Side-chain swaps in a minibinder for a Sagittula sensor kinase

The target is a sensory box sensor histidine kinase/response regulator from Sagittula, and the sequence here may be one domain of it.

Target sequence: MPDKRVLIVDDNADLARLMAEICRVLGHDALVAQDLNSGLEALTAGPRVALTLVDVSLPGGRNGFDFVDQARAIQPDLVYALMSGLGSSAERPAHHEDTTVLQKPIPMDQLKAILGGLKKAP

Starting binder sequence: SEPEKYEEAADKLWDIYQQMGDMSPEEFERKIMEIEEKYGKDNPVVRRLVKIIIQIFRNQRRRRRRRQ

Predicted starting complex, target first:
């Protein structure tokens, strides 16, 4: 512990810090990034990440689905979920039809369920 | 166990975060004081969470006052 690190990508710094600290309370180390590029840098230069929670809307007209596509090219075994105020109603590319999109603010039971899955993964 | 105590405080603070848009400052302060009293003594993890949540509440109220 912490065996499974979380990367949080969200331009709302206060929320990202709160989510990171909640993850730590739940037994998971956490990293925060404010945009797509810094999120990708965290994956390549930082500690290994098991899960990324990324906002669908990112600065500069970028989006979380683009982040996930690029992040998976770097780390194919990365587990991920998107976050949106629209939740599952967020518009998405066809290849992300089955991608989890959590409604913000994320219910604690959903966060615990995702983190709990990491502890069971090899 | 100790993780269960930290988790309980985190659950309550997360609930405050989700509801704070509808809270008066008096109600917010009361809920925060209760959590600090029960969970925050000699617990830097809980205190760190509380500081973050207080900052978020203040930022949200500052933004509302600017729009008014």
């Amino acid at each position: 512990m912490p065996d499974k690190r979380v990367l949080i990508v969200d331009d709302n710094a206060d929320l990202a810090r709160l989510m990171a600290e909640i993850c730590r309370v739940l037994g998971h180390d956490a990293l925060v990034a404010q945009d797509l590029n810094s999120g990708l840098e965290a994956l390549t230069a930082g500690p290994r990440v098991a899960l990324t929670l990324v906002d669908v809307s990112l600065p500069g007209g970028r989006n979380g689905f683009d982040f996930v596509d690029q992040a998976r090219a770097i780390q194919p075994d990365l587990v991920y979920a998107l976050m949106s105020g629209l939740g599952s109603s967020a518009e998405r590319p066809a290849h992300h039809e089955d991608t989890t999109v959590l409604q913000k603010p994320i219910p604690m039971d959903q966060l615990k369920a995702i983190l709990g899955g990491l502890k069971k993964a090899p | 166990s100790e993780p269960e105590k930290y988790e309980e405080a985190a659950d309550k603070l997360w609930d405050i975060y989700q509801q704070m848009g509808d809270m008066s400052p008096e109600e917010f302060e009361r809920k925060i004081m209760e959590i600090e009293e029960k969970y925050g003594k000699d617990n830097p993890v809980v205190r760190r969470l509380v500081k973050i949540i207080i900052q978020i509440f203040r930022n949200q109220r500052r933004r509302r006052r600017r729009r008014q």

All structures and binding outcomes here are computed predictions, and none has been measured in an experiment.

The first mutant, E7R in the binder's first helix, is about level with the starting design in the prediction. E7 rests against the target's L26 and K112 and forms a salt bridge with that lysine. Arginine keeps the L26 contact, but gives up the bridge and brings a positive charge near target K119. That this costs so little suggests the bridge is dispensable. The starting design remains the template, the best design so far and the one on which the next swap is made.

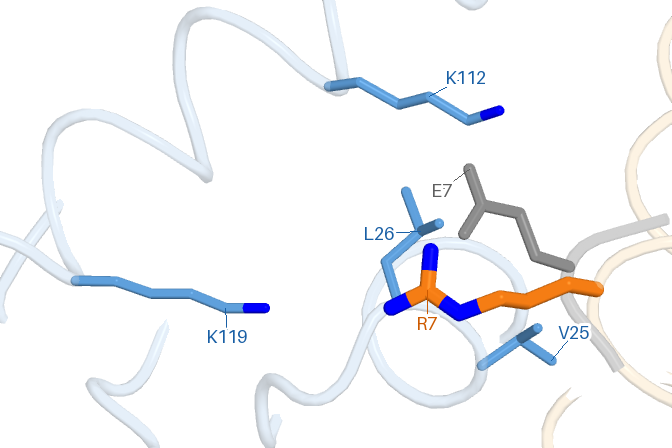
E7R near target V25, L26, K112 and K119, with the old side chain in gray, the new one in orange and the target's residues in blue. Throughout, dashed lines are the polar contacts of just the one model drawn; the text goes by what most predictions agree on, which may be fewer bonds.

I56L, in the binder's third helix, gives a better predicted binder. Isoleucine lies against target D14 and L18, and leucine holds both while also reaching L15. Elsewhere, binder Q18 gains a hydrogen bond to the backbone of target P105. The two side chains are the same size, so the benefit probably comes from shape: leucine branches farther from the backbone and seems to fit the target's leucines more closely. This mutant becomes the template.

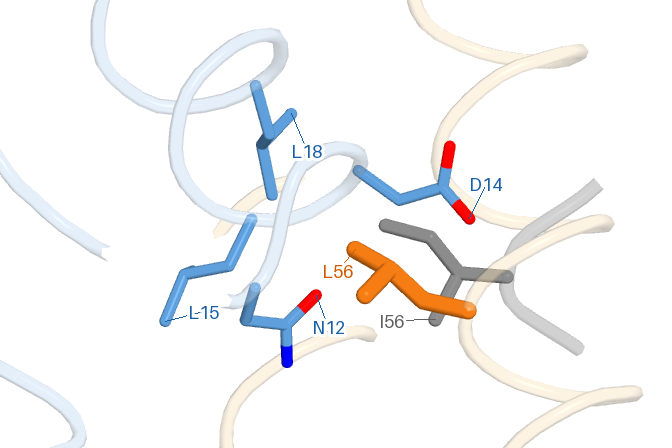
I56L with target residues N12, D14, L15 and L18.

With Q18V in the first helix, the binder is more likely to bind, by the model. The glutamine touches target P105 and hydrogen-bonds to the backbone of P105 and I106, whereas valine keeps only the contact with P105. A compact nonpolar group against the proline ring may be worth more than hydrogen bonds from a flexible side chain, which must give up water and freedom of movement to make them. V18 joins L56 in the template.

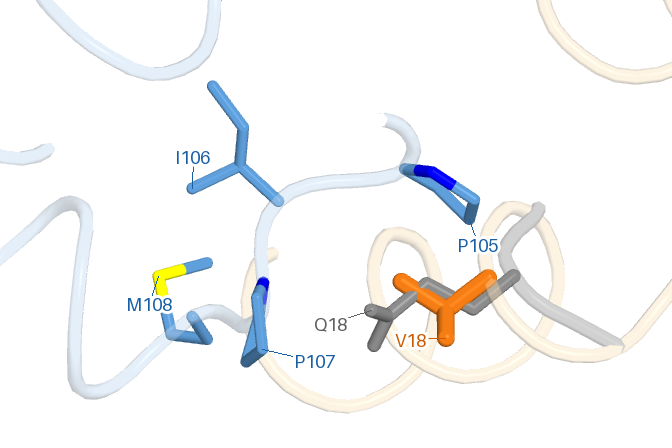
Q18V beside target P105, I106, P107 and M108.

The A10D mutant falls far behind in the prediction. The binder's alanine, in the first helix, sits against target V25. Aspartate still touches that valine, but neighbouring binder E7 loses its contact with target L26. The likely problem is a larger, charged group pressed against a hydrophobic surface, where it is hard to keep hydrated. The template keeps A10.

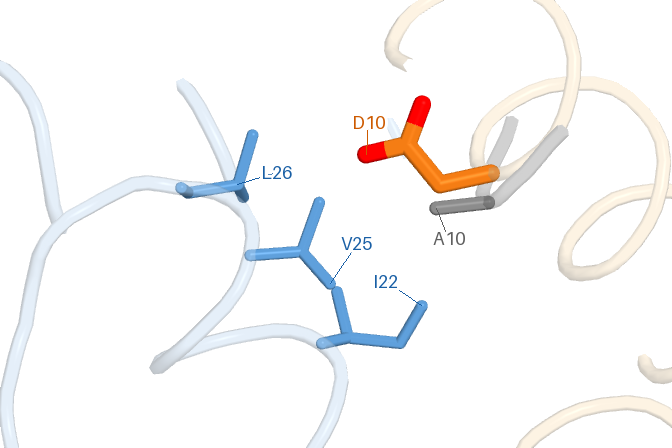
A10D and the target's I22, V25 and L26.

L49W, in the third helix, makes a poorer predicted binder. Leucine meets target E21 and I22, while tryptophan keeps E21 and trades I22 for V25. Binder W14 picks up target L15, but binder A10, Y17 and R48 lose their packing against target V25, L18 and E21, respectively. Changes across both helices suggest that the bulky ring shifts the way the binder sits. L49 stays.

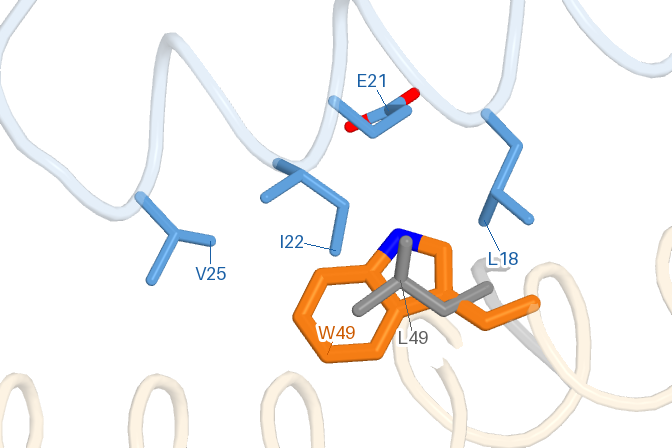
L49W shown with target L18, E21, I22 and V25.

Y17F leaves the binder less likely to bind, by the model. In this first-helix position, both rings lie against target L15, L18 and P105, so the contacts do not explain the drop. The only chemical difference is the hydroxyl, which has no evident hydrogen-bond partner on the target. The template retains the tyrosine.

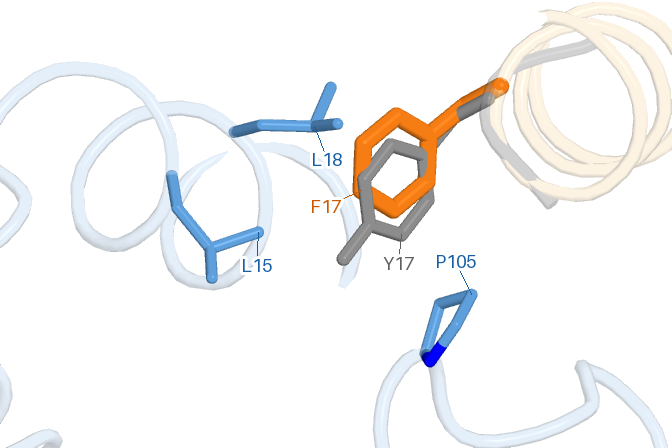
Y17F among target residues L15, L18 and P105.

A10L comes out behind the template in the prediction. Where alanine touches only target V25, leucine also reaches I22, L26 and M108, a hydrophobic patch that should suit it chemically. However, binder L49 loses its contact with target I22. Together with the aspartate result, this suggests that room is limited at position 10, and that a larger side chain makes its contacts at a neighbour's expense. The swap is dropped.

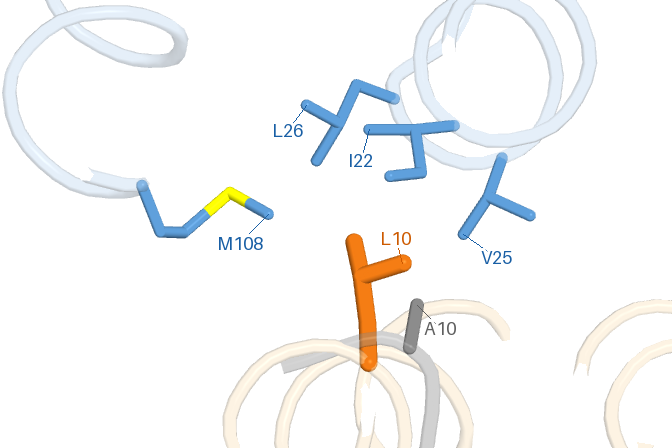
A10L with the target's I22, V25, L26 and M108.

The V18L mutant is a poorer predicted binder than the template. Leucine touches target P105 just as valine does, and binder E7 gains a contact with target K112, so nothing in the contacts accounts for the loss. Since valine outperforms both glutamine and leucine, a short, branched side chain may matter here beyond being nonpolar. V18 is kept.

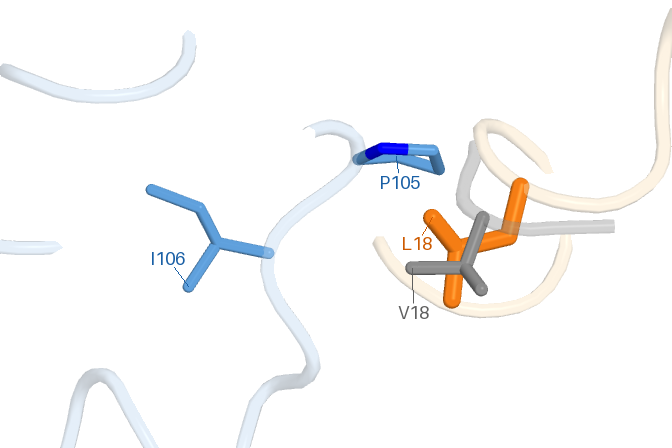
V18L next to target P105 and I106.

With A10V, the design is less likely to bind, by the model. Valine adds target I22 to alanine's contact with V25, and binder E7 again picks up target K112. Aspartate, leucine and valine are all larger than alanine and all do worse, which fits a close approach between the helices where added charge is especially costly. Valine's weaker preference for helices could also contribute. Alanine remains in the template.

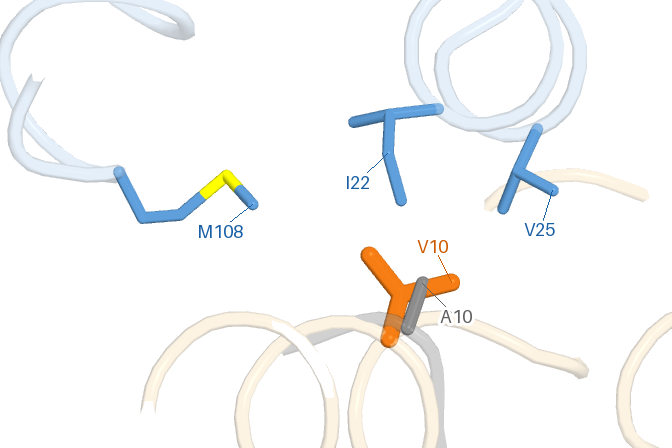
A10V near target I22, V25 and M108.

W14I, in the first helix, is a far poorer predicted binder. The tryptophan spans target L18, M19, I22, I106 and M108 and donates a hydrogen bond to the backbone of I106. Isoleucine keeps only I22 and M108 and cannot make that bond. The binder's third helix is affected too, as L49 loses target I22 while I52 and Q55 lose target D14. Position 14 appears to anchor the interface, though this swap cannot separate the value of the ring from that of the hydrogen bond. It is not carried forward.

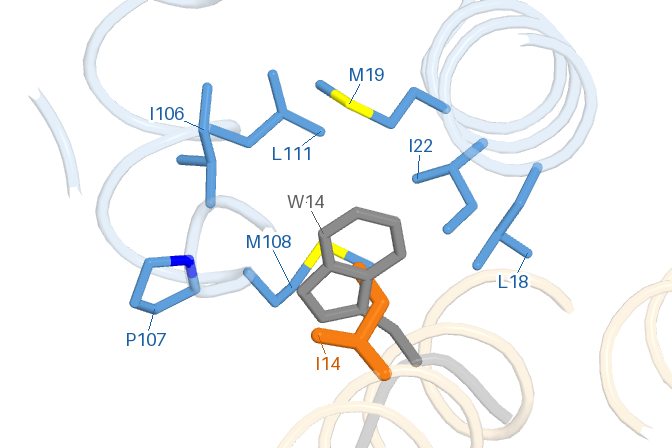
W14I with target L18, M19, I22, I106, P107, M108 and L111.

L49K comes out far behind in the prediction. The binder's leucine lies against target E21 and I22, but the lysine mutant has no reliably predicted position on the target, so its contacts cannot be described. Lysine could in principle pair with E21, yet a charge beside I22 may cost more than such a pair returns. With the tryptophan result, this points to a need for a medium-sized hydrophobic residue, and the template keeps leucine.

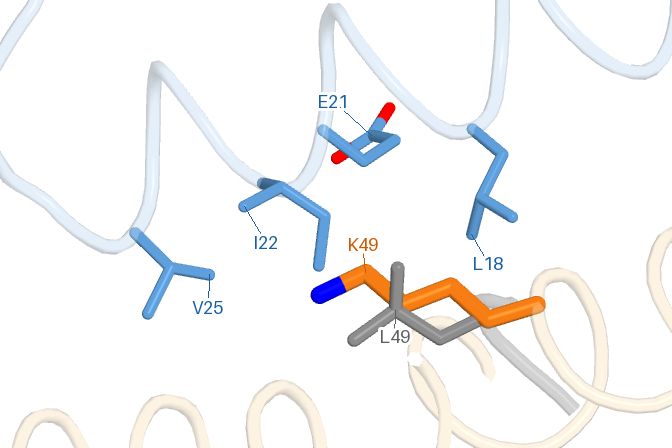
The site of L49K, with target L18, E21, I22 and V25.

The I52L swap in the third helix leaves predicted binding essentially unchanged. Both side chains touch target R17 and L18, with isoleucine also reaching D14 and leucine reaching E21 instead. Either shape seems able to cover L18 and the nonpolar stem of R17. The template stays with I52.

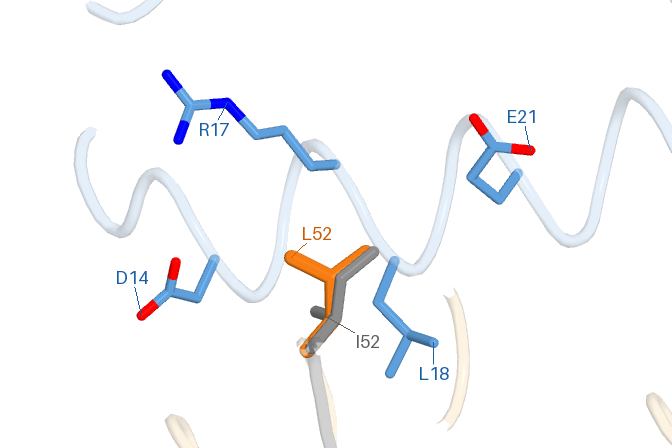
I52L against target D14, R17, L18 and E21.

N59G, farther along that helix, is about as likely to bind as the template, by the model. Asparagine hydrogen-bonds to target D14, whereas glycine has no lasting contact with the target, and binder Q55 also comes away from D14. The hydrogen bond probably adds little, as is common at the edge of an interface, where water offers alternative partners. N59 is left in place.

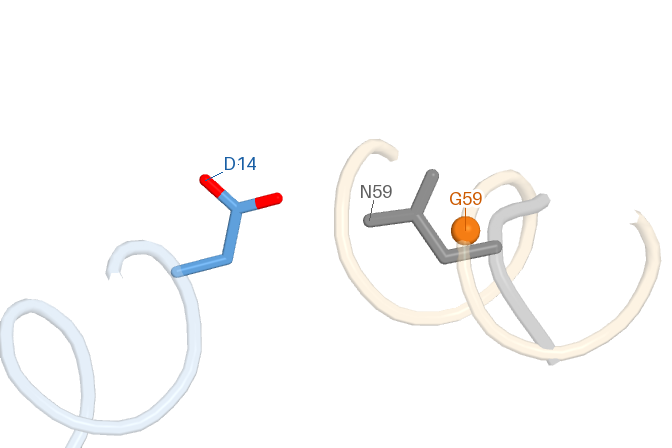
N59G and the target's D14.

The D11Q mutant draws level with the template in the prediction. The aspartate, in the binder's first helix, forms a salt bridge with target K112. Glutamine replaces it with a hydrogen bond and lies against both K112 and M108. The new contacts may offset the lost charge pair, or, as E7R also suggests, bridges to K112 may individually matter little. The template keeps D11.

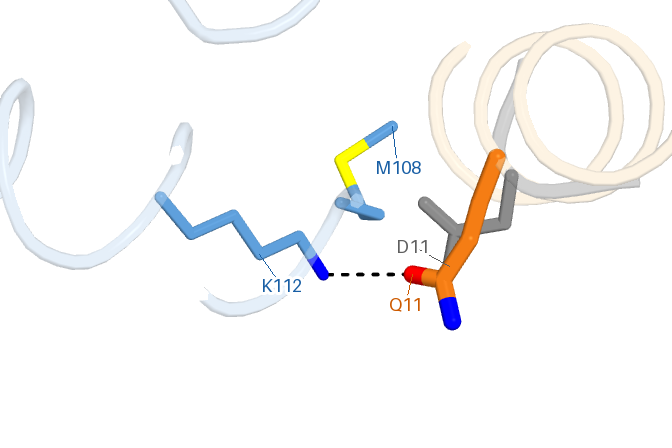
D11Q beside target M108 and K112.

V45A, in the third helix, makes the binder far less likely to bind, by the model. Valine only grazes target V25, and alanine has no stable contact with the target. So light a contact does not readily explain so large a drop. Valine may also support the packing between the binder's own helices, but that is conjecture. V45 stays.

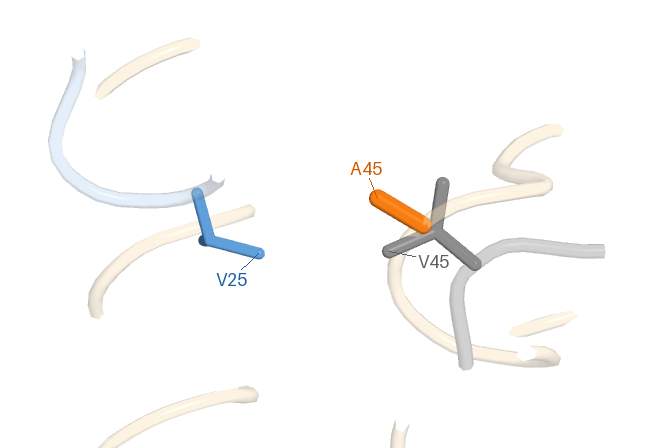
V45A near target V25.

Q55R, also in the third helix, is neither a better nor a poorer predicted binder. Glutamine rests against target D14, and arginine keeps that contact while adding a salt bridge to it. The new positive charge also lies close to target R17, so attraction and repulsion may roughly cancel. The template retains Q55.

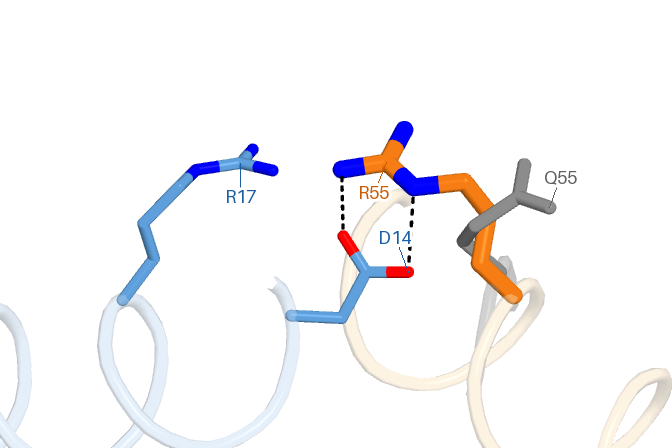
Q55R with target D14 and R17.

The W14Y mutant comes out ahead in the prediction. Tyrosine gives up tryptophan's contact with target M19 but keeps L18, I22, I106 and M108, along with the hydrogen bond to the I106 backbone. Binder D11 also gains a contact with target M108. Unlike isoleucine, tyrosine preserves both an aromatic ring and a hydrogen-bond donor, and its smaller ring may settle more easily into the site. This mutant becomes the template.

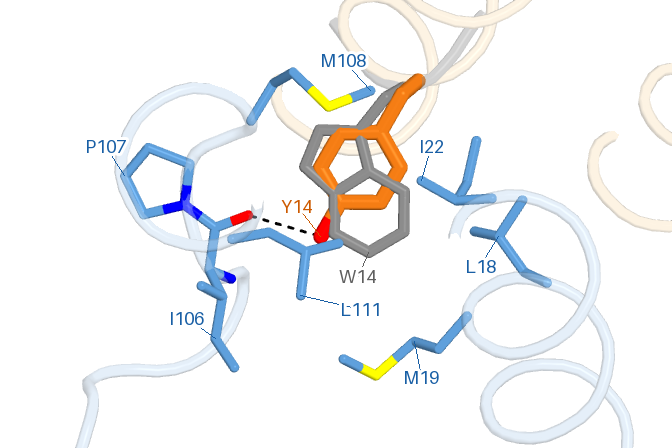
W14Y among target L18, M19, I22, I106, P107, M108 and L111.

The best design overall carries I56L, Q18V and W14Y. It is a far better predicted binder than the starting design, and its interface is modelled with confidence.

Final binder sequence: SEPEKYEEAADKLYDIYVQMGDMSPEEFERKIMEIEEKYGKDNPVVRRLVKIIIQLFRNQRRRRRRRQ

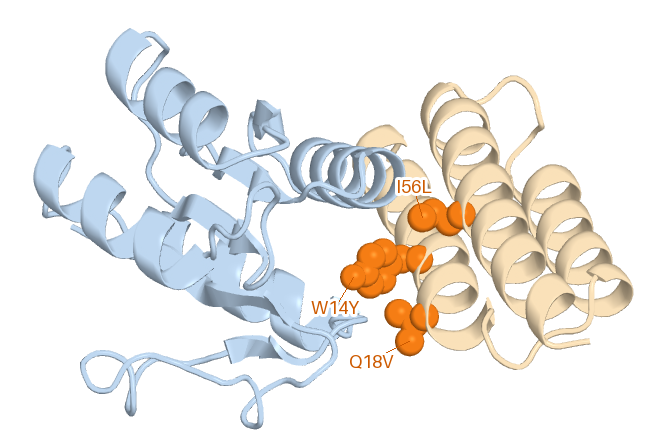
The whole final complex, with the target in pale blue, the binder in pale orange and the side chains that differ from the start as orange spheres.

The predictions favor a binder whose first and third helices fit closely over the hydrophobic surface formed by target L15, L18, I22 and V25, the P105–I106 loop and M108. Binder position 14 appears central and does best with an aromatic side chain that can hydrogen-bond to the backbone of target I106, with tyrosine ahead of tryptophan. Around it, the preferred binder residues are tyrosine at 17, a compact valine at 18 against target P105, leucine at 49 against target I22, and leucine at 56 against target L15 and L18. Position 10 does best with a small alanine and position 45 with valine, both facing target V25, while 52 accepts isoleucine or leucine.

The polar binder positions 7, 11, 55 and 59 each tolerate the swap tried, and single salt bridges or hydrogen bonds to target K112 and D14 make little predicted difference. The predictions argue against charge or extra bulk at binder positions 10 and 49, a longer side chain at 18, and removing the hydroxyl at 17. Replacing the ring at 14 with isoleucine and trimming V45 to alanine are also among the costliest changes in the model.